# Nanobody variants against a bacterial GP-PDE domain-containing protein

A glutamine in a surface loop of the target, a bacterial GP-PDE domain-containing protein, hydrogen bonds directly to the backbone of the starting nanobody. Around it lie helical surfaces, strands and other loops. All structures and binding outcomes here are computational predictions, and none comes from an assay.

Target sequence: MNIPRPELVIHRVNERARLADIPRHFGAEIDLRAEGSKLVLNHDPFKGGEYFTDWLDGYQHGLLVLNIKEAGIEAEVIRLVEARGIKRFFLLDVEFPYIYRASRAGERRIAMRYSEDEAIETVLNYHTKIDWVWIDSNTRLPLDHKTVAALQGFSTCLVCPERWGRPADIPAYAAQMRKLSFQPSAVMTALSHATTWMNALAAPVTTESIAT

Starting nanobody: EVQLVESGGGLVQPGGSLRLSCAASGFSVEYAAISWVRQAPGKGLEWIGRIIIWDLKFYNPSLKSLVTISRDNSKNTLYLQMNSLRAEDTATYYCARLGNNNPYGNTYDLSRYAYWGQGTTVTVSS

In silico complex, binder last:
Amino acid sequence: MNIPRPELVIHRVNERARLADIPRHFGAEIDLRAEGSKLVLNHDPFKGGEYFTDWLDGYQHGLLVLNIKEAGIEAEVIRLVEARGIKRFFLLDVEFPYIYRASRAGERRIAMRYSEDEAIETVLNYHTKIDWVWIDSNTRLPLDHKTVAALQGFSTCLVCPERWGRPADIPAYAAQMRKLSFQPSAVMTALSHATTWMNALAAPVTTESIAT
Amino acid sequence: EVQLVESGGGLVQPGGSLRLSCAASGFSVEYAAISWVRQAPGKGLEWIGRIIIWDLKFYNPSLKSLVTISRDNSKNTLYLQMNSLRAEDTATYYCARLGNNNPYGNTYDLSRYAYWGQGTTVTVSS
Repeated sequence: MNIPRPELVIHRVNERARLADIPRHFGAEIDLRAEGSKLVLNHDPFKGGEYFTDWLDGYQHGLLVLNIKEAGIEAEVIRLVEARGIKRFFLLDVEFPYIYRASRAGERRIAMRYSEDEAIETVLNYHTKIDWVWIDSNTRLPLDHKTVAALQGFSTCLVCPERWGRPADIPAYAAQMRKLSFQPSAVMTALSHATTWMNALAAPVTTESIAT
Repeated sequence: EVQLVESGGGLVQPGGSLRLSCAASGFSVEYAAISWVRQAPGKGLEWIGRIIIWDLKFYNPSLKSLVTISRDNSKNTLYLQMNSLRAEDTATYYCARLGNNNPYGNTYDLSRYAYWGQGTTVTVSS
């Protein structure tokens, strides 16, 4: 079982200085809003932020996760990203009417959410239409053999349990995913927890523990 | 080891019907994403459709009225039923599965399929 480990995506990299401190093999997640005629990076409304175009110039990190905090900016965000030759990205937290229209017009770089409270059946309605599923772990890892089977064919990003105050769950989640033979495409985490994730996902699986 | 073996191809007259089989081993067809794909002589690969868990079925819209995918979990086998066959349905028919260990991409993108059968040839001719 020579499985490539999931790509790590660093949460809330909303400042260019922060991006510069992140190793280039990691991806980045950012929060996008409109301010006047410009796009800015901020998780919170009404606070301004760095200009997206300034942040985006020269981007050489991994998978780019574009959290859309305001409906209506999606096309401009994609245009700016594509103009810089960035190929590996998806839109996150876009409103459902956008998902409906854009996916049917051929835009696949969109994440649908799955969690304890967000049904897998809604995700499956977009099988063959979108590429990504964002798996949230509000209180537990919402995976079993059936949901893992349903998620085949999607790229997946797991929201880390430490985002919800449960960093002790990281090794347990990695072990649970190994038991299910599930490997997400990416894990979103904080830089301070990246080594913990890398160690947990790299933990050896002996043939003796598999064979029974 | 993961194996897929197609069978049931052959010569059939225009307007006829044929059922192809895809026998799988080394994994459960109930829990795997498996597609039927065809390749007409001198043409590229054309995705036909897929069945996943809970018998959810997805078809290429241009072929949806012509084919039905089904599964028999007790025999670990998928089927492709084809009706009202035409000369342009002459092709080699494959079943294909995503790799366990690299879930990037989607089932419509044929470049993501890691396991392929050898194919079974269907010839529609009088």

Residues are numbered sequentially along each chain, without an antibody numbering scheme. The glutamine is target Q152, and its partners are Y31 and A33 in CDR1, the nanobody's first binding loop. In CDR2, I53, W54, L56 and F58 cover a patch that includes target L124, H127 and A150. CDR3 reaches target R108, S155 and S185. Every change is made in the binder, and the starting design is the first running best.

## 1. N106E

Replacing asparagine with glutamate in CDR3 makes predicted binding much weaker. Binder N106 hydrogen bonds to target R108, so an acid might seem a natural partner. However, the variant has no reliable docked arrangement, and its contacts cannot be read. Repulsion from nearby target D131 is one possible cause. The starting design remains the running best.

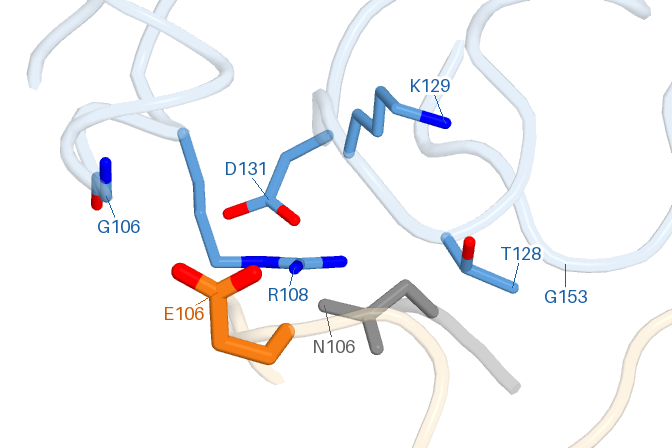
N106E is laid onto the earlier design's pose near target R108, K129 and D131, with the old side chain gray, the new one orange and target residues blue. In every panel, a dashed line is a polar contact in that particular model; a bond that most other predictions lack is treated as absent in the text.

## 2. A32T

With threonine in place of this CDR1 alanine, predicted binding is stronger. Both side chains only graze target Q152, so the contacts do not explain the gain. A32T is carried forward.

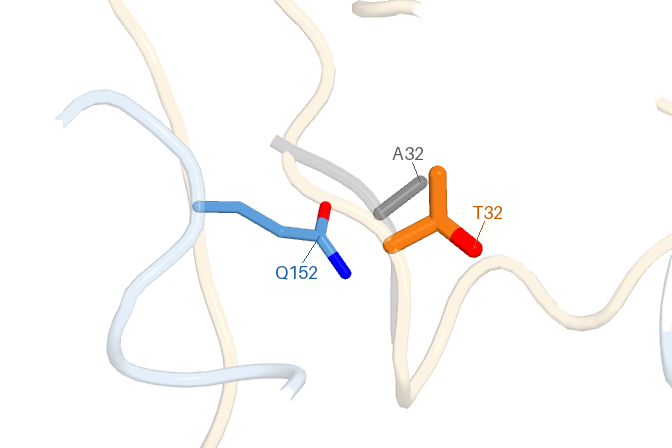
A32T is shown beside target Q152.

## 3. G26T and Y104F

Together, these changes weaken predicted binding. In CDR1, G26 brushes target T212, while T26 has no consistent partner. In CDR3 of the running best, Y104 hydrogen bonds to target E7 and rests against W132 and S185. Phenylalanine lacks the hydroxyl and lies against target L63, R88 and W132, while binder N106 gains packing with target R108.

Position 104 may prefer a side chain with a polar group, but its effect cannot be separated from that of G26T. Neither change is kept.

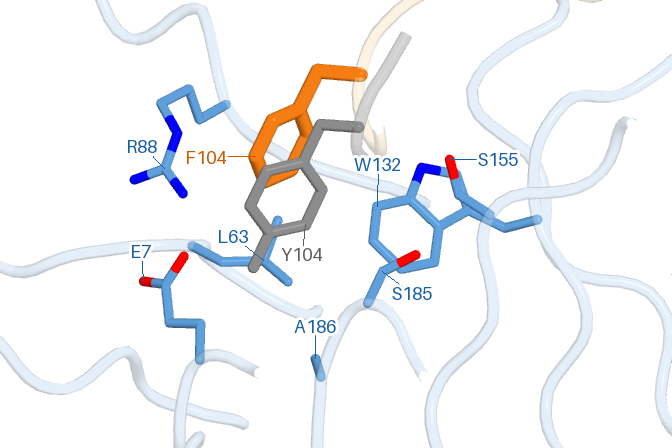
Y104F is shown among target E7, L63, R88, W132 and S185.

## 4. L56G

Predicted binding is far weaker when this CDR2 leucine becomes glycine. Binder L56 sits against target L124, a hydrophobic residue on a helix, and the variant cannot be placed with confidence. Glycine removes the side chain and loosens the backbone, either of which could undermine the fit. L56 stays.

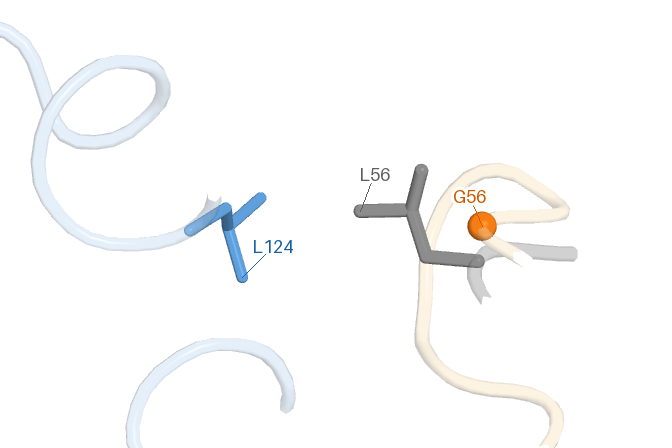
L56G is shown next to target L124.

## 5. Y104T and Y108F

This pair of CDR3 changes gives stronger predicted binding. Binder T104 keeps the contact with target W132 but gives up those with E7 and S185, so the hydrogen bond to E7 appears dispensable. Where binder Y108 only skims target R108, F108 packs against both R108 and T128.

Closer packing at binder position 108 could account for the gain, as could a smaller, still polar residue at 104. Neither change is tested alone, and both enter the running best.

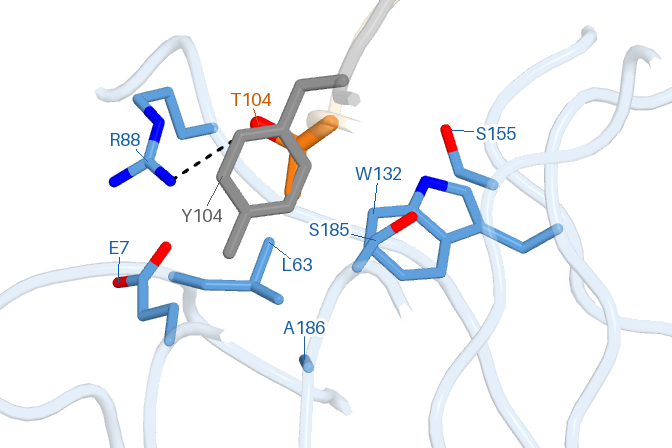
Y104T is shown with target E7, W132 and S185.

## 6. F58L

Exchanging phenylalanine for leucine in CDR2 sharply weakens predicted binding. Binder F58 lies against target H127 and T128, whereas the leucine variant has no dependable pose. Leucine is also hydrophobic, which suggests that the size or flat face of the ring matters here. The running best retains F58.

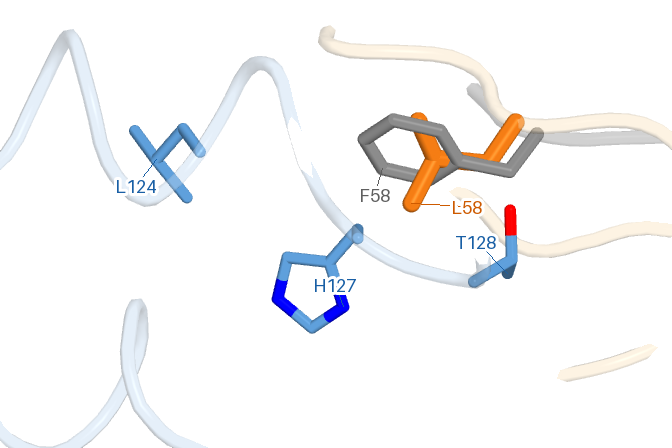
F58L is shown near target L124, H127 and T128.

## 7. L56V

Valine at this CDR2 position leaves predicted binding weaker. It is one carbon shorter than leucine, and the packing against target L124 dwindles to a light touch. Taken with the larger loss for glycine, this suggests that the side chain needs enough length to reach its hydrophobic partner. The change is dropped.

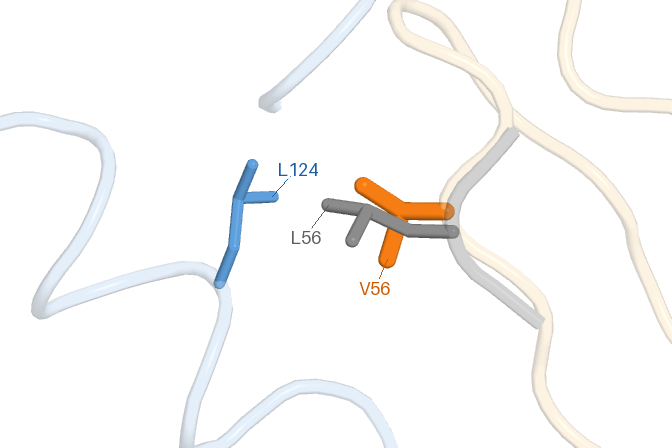
L56V is shown opposite target L124.

## 8. I52H

Predicted binding weakens with histidine in place of this CDR2 isoleucine. Either side chain packs against target H127, but in the variant binder R50 loses its hydrogen bond to that same residue. The polar ring may disturb the local arrangement, a reminder to check the neighbors of a changed position. I52 is retained.

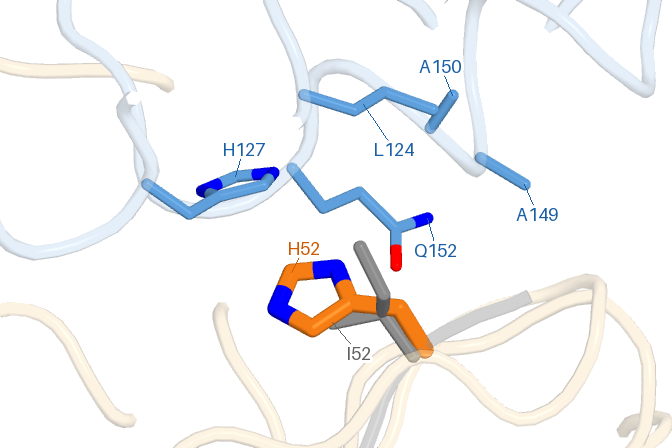
I52H is shown with target L124, H127, A150 and Q152.

## 9. Y31E

Glutamate at this CDR1 position makes predicted binding much weaker. Binder Y31 rests on target A149 and hydrogen bonds through its backbone to Q152. E31 instead forms a salt bridge with target K146, and the nanobody shifts on the target. The new charge pair apparently cannot make up for the lost packing and backbone bond, and the running best is unchanged.

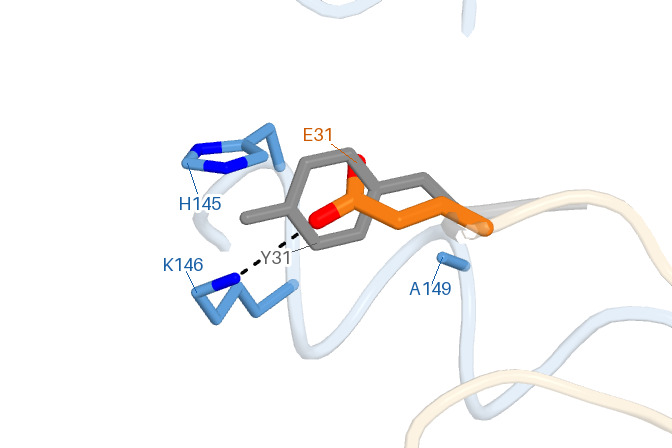
Y31E is shown beside target H145, K146 and A149.

## 10. Y31F

With phenylalanine at the same position, predicted binding is about the same. F31 preserves both the packing against target A149 and the backbone bond to Q152, although binder L98 loses its contact with Q152. The ring therefore seems to matter more than the hydroxyl. With no clear gain, Y31 stays.

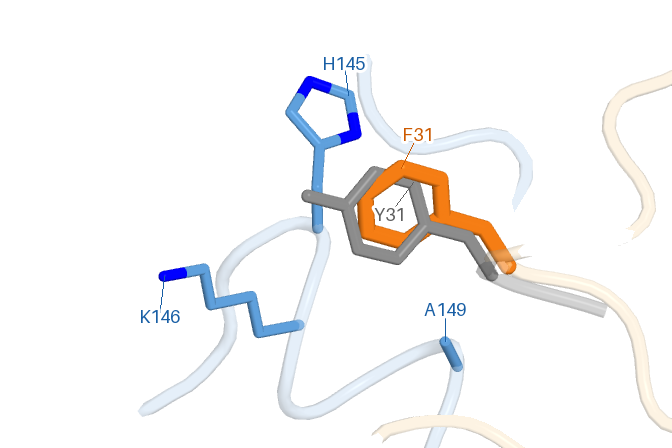
Y31F is shown alongside target H145, K146 and A149.

## 11. I52M and T107R

Predicted binding is far weaker for this combination. In CDR2, M52 keeps the contact with target H127 and adds A150. In CDR3, T107 packs against target T128 and makes a backbone hydrogen bond to D131. R107 keeps the packing but loses the bond, and it brings a positive charge close to target R108.

Elsewhere, binder T104 gains contact with target S185, binder W54 leaves target A150, and binder R112 loses its hydrogen bond to the backbone of target G153. Charge repulsion is a plausible cause of the outcome, though I52M may contribute. Both changes are discarded.

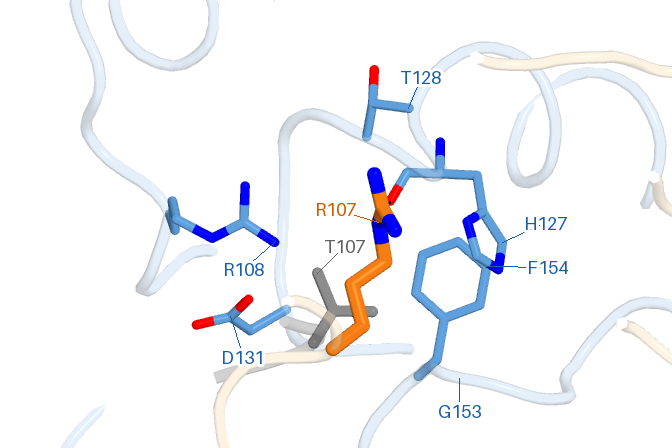
T107R is shown among target R108, T128, D131 and G153.

## 12. R50F and I52R

These CDR2 changes greatly weaken predicted binding. In the running best, R50 hydrogen bonds to target H127 and I52 packs against it, while the variant yields no trustworthy pose. Phenylalanine cannot supply that bond, and arginine puts a charge where a hydrophobic side chain was. Either could be responsible, and neither is carried forward.

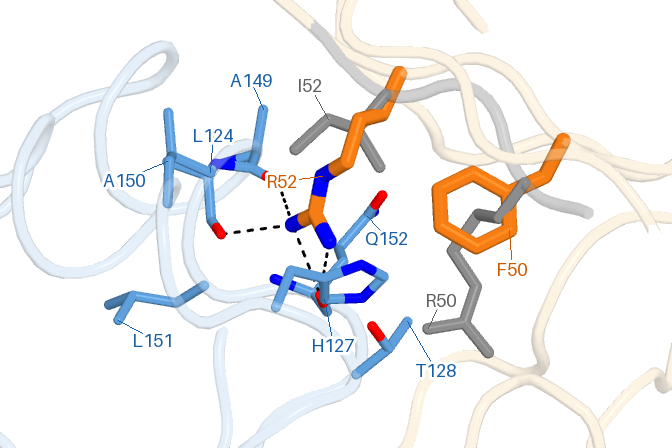
R50F and I52R are shown with target H127, T128, A150 and Q152.

## 13. F58I and T107I

Isoleucine at both positions gives much weaker predicted binding. Binder F58 and T107 both meet target T128, with F58 also touching H127 and the T107 backbone bonding to D131. The variant's placement is too uncertain to show what replaces these contacts. The result fits the loss of the ring in F58L, so it says little about T107I itself. The running best stands.

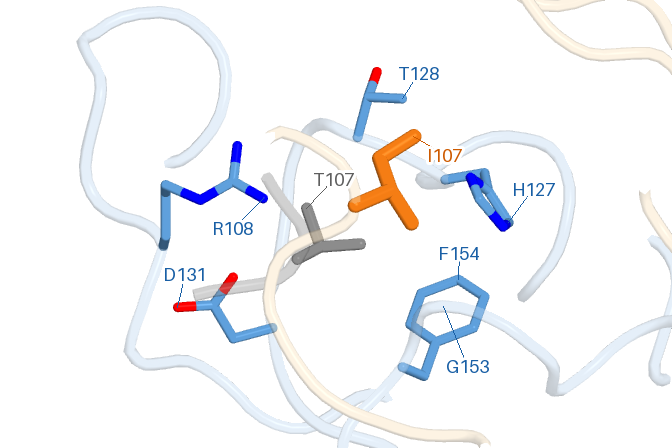
T107I is shown near target R108, H127, T128 and D131.

## 14. F108D

Predicted binding is weaker with aspartate at this CDR3 position. Binder F108 packs against target R108 and T128, and D108 trades that packing for a salt bridge to the arginine. Binder T107 also gains a hydrogen bond to target R108 and contact with G153.

Polar groups must shed water to pair up, so these new interactions may be worth less than the ring's packing. F108 is kept.

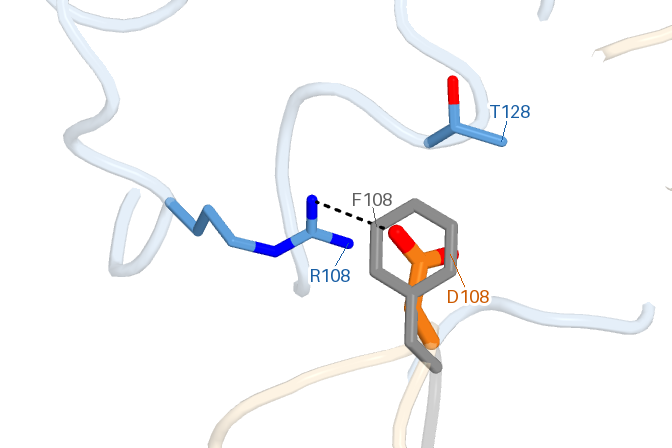
Binder change F108D is shown with target R108 and T128.

## 15. L98F

Enlarging this CDR3 leucine to phenylalanine strengthens predicted binding. Binder L98 touches target Q152, while F98 spans Q152 and G153. Binder N102 also gains hydrogen bonds to target T156 and S185, although binder W54 loses contact with target A150. The broader ring may cover the target loop better and help CDR3 settle against the adjoining surface. L98F joins the running best.

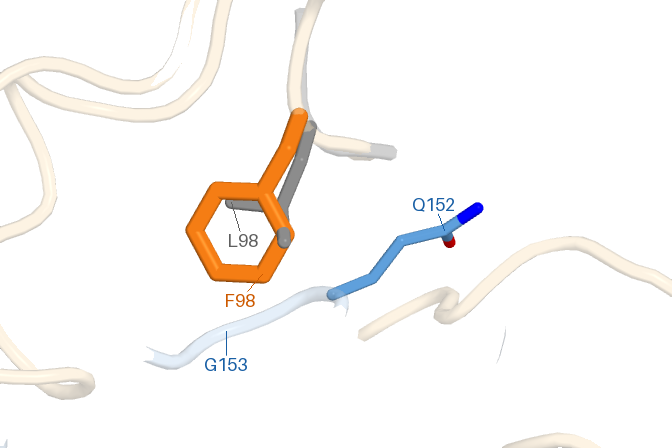
L98F is shown against target Q152 and G153.

## The best design

The best design overall carries A32T, L98F, Y104T and Y108F. Its predicted binding is much stronger than that of the start, and its interface is modelled with confidence.

Final nanobody: EVQLVESGGGLVQPGGSLRLSCAASGFSVEYTAISWVRQAPGKGLEWIGRIIIWDLKFYNPSLKSLVTISRDNSKNTLYLQMNSLRAEDTATYYCARFGNNNPTGNTFDLSRYAYWGQGTTVTVSS

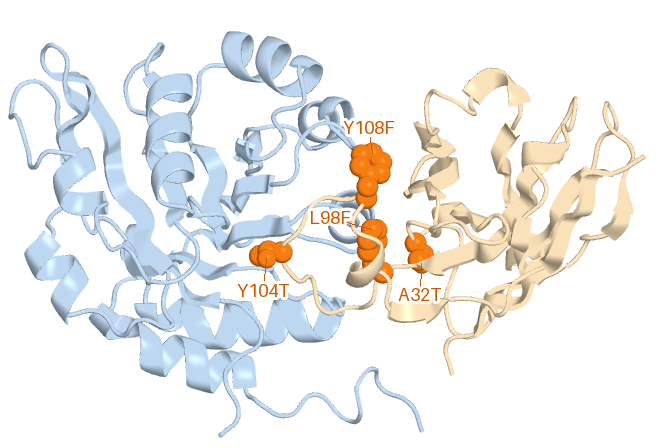
The whole final complex is shown with the target pale blue, the binder pale orange and the side chains that differ from the start as orange spheres.

## What this target wants from a binder

In CDR2, the predictions favor hydrophobic side chains of the proper reach and shape: leucine at 56 for target L124, an aromatic ring at 58 for target H127 and T128, and isoleucine at 52 beside the hydrogen bond from binder R50 to target H127. Binder I53 and W54 cover the target helices, though neither is varied.

Around target A149, Q152 and G153, the predictions favor tyrosine or phenylalanine at binder position 31, threonine at 32 and phenylalanine at 98, with the CDR1 backbone bonds to Q152 intact. Further along CDR3, they favor T104 and F108 as a pair, meeting target W132 and R108 respectively, with neutral N106 and T107 retained.

The predictions argue against trimming the side chains at binder positions 56 and 58, and against adding charge simply because a partner lies nearby. Every variant that puts a charge at a new position has weaker predicted binding, even where a salt bridge forms with target K146 or R108.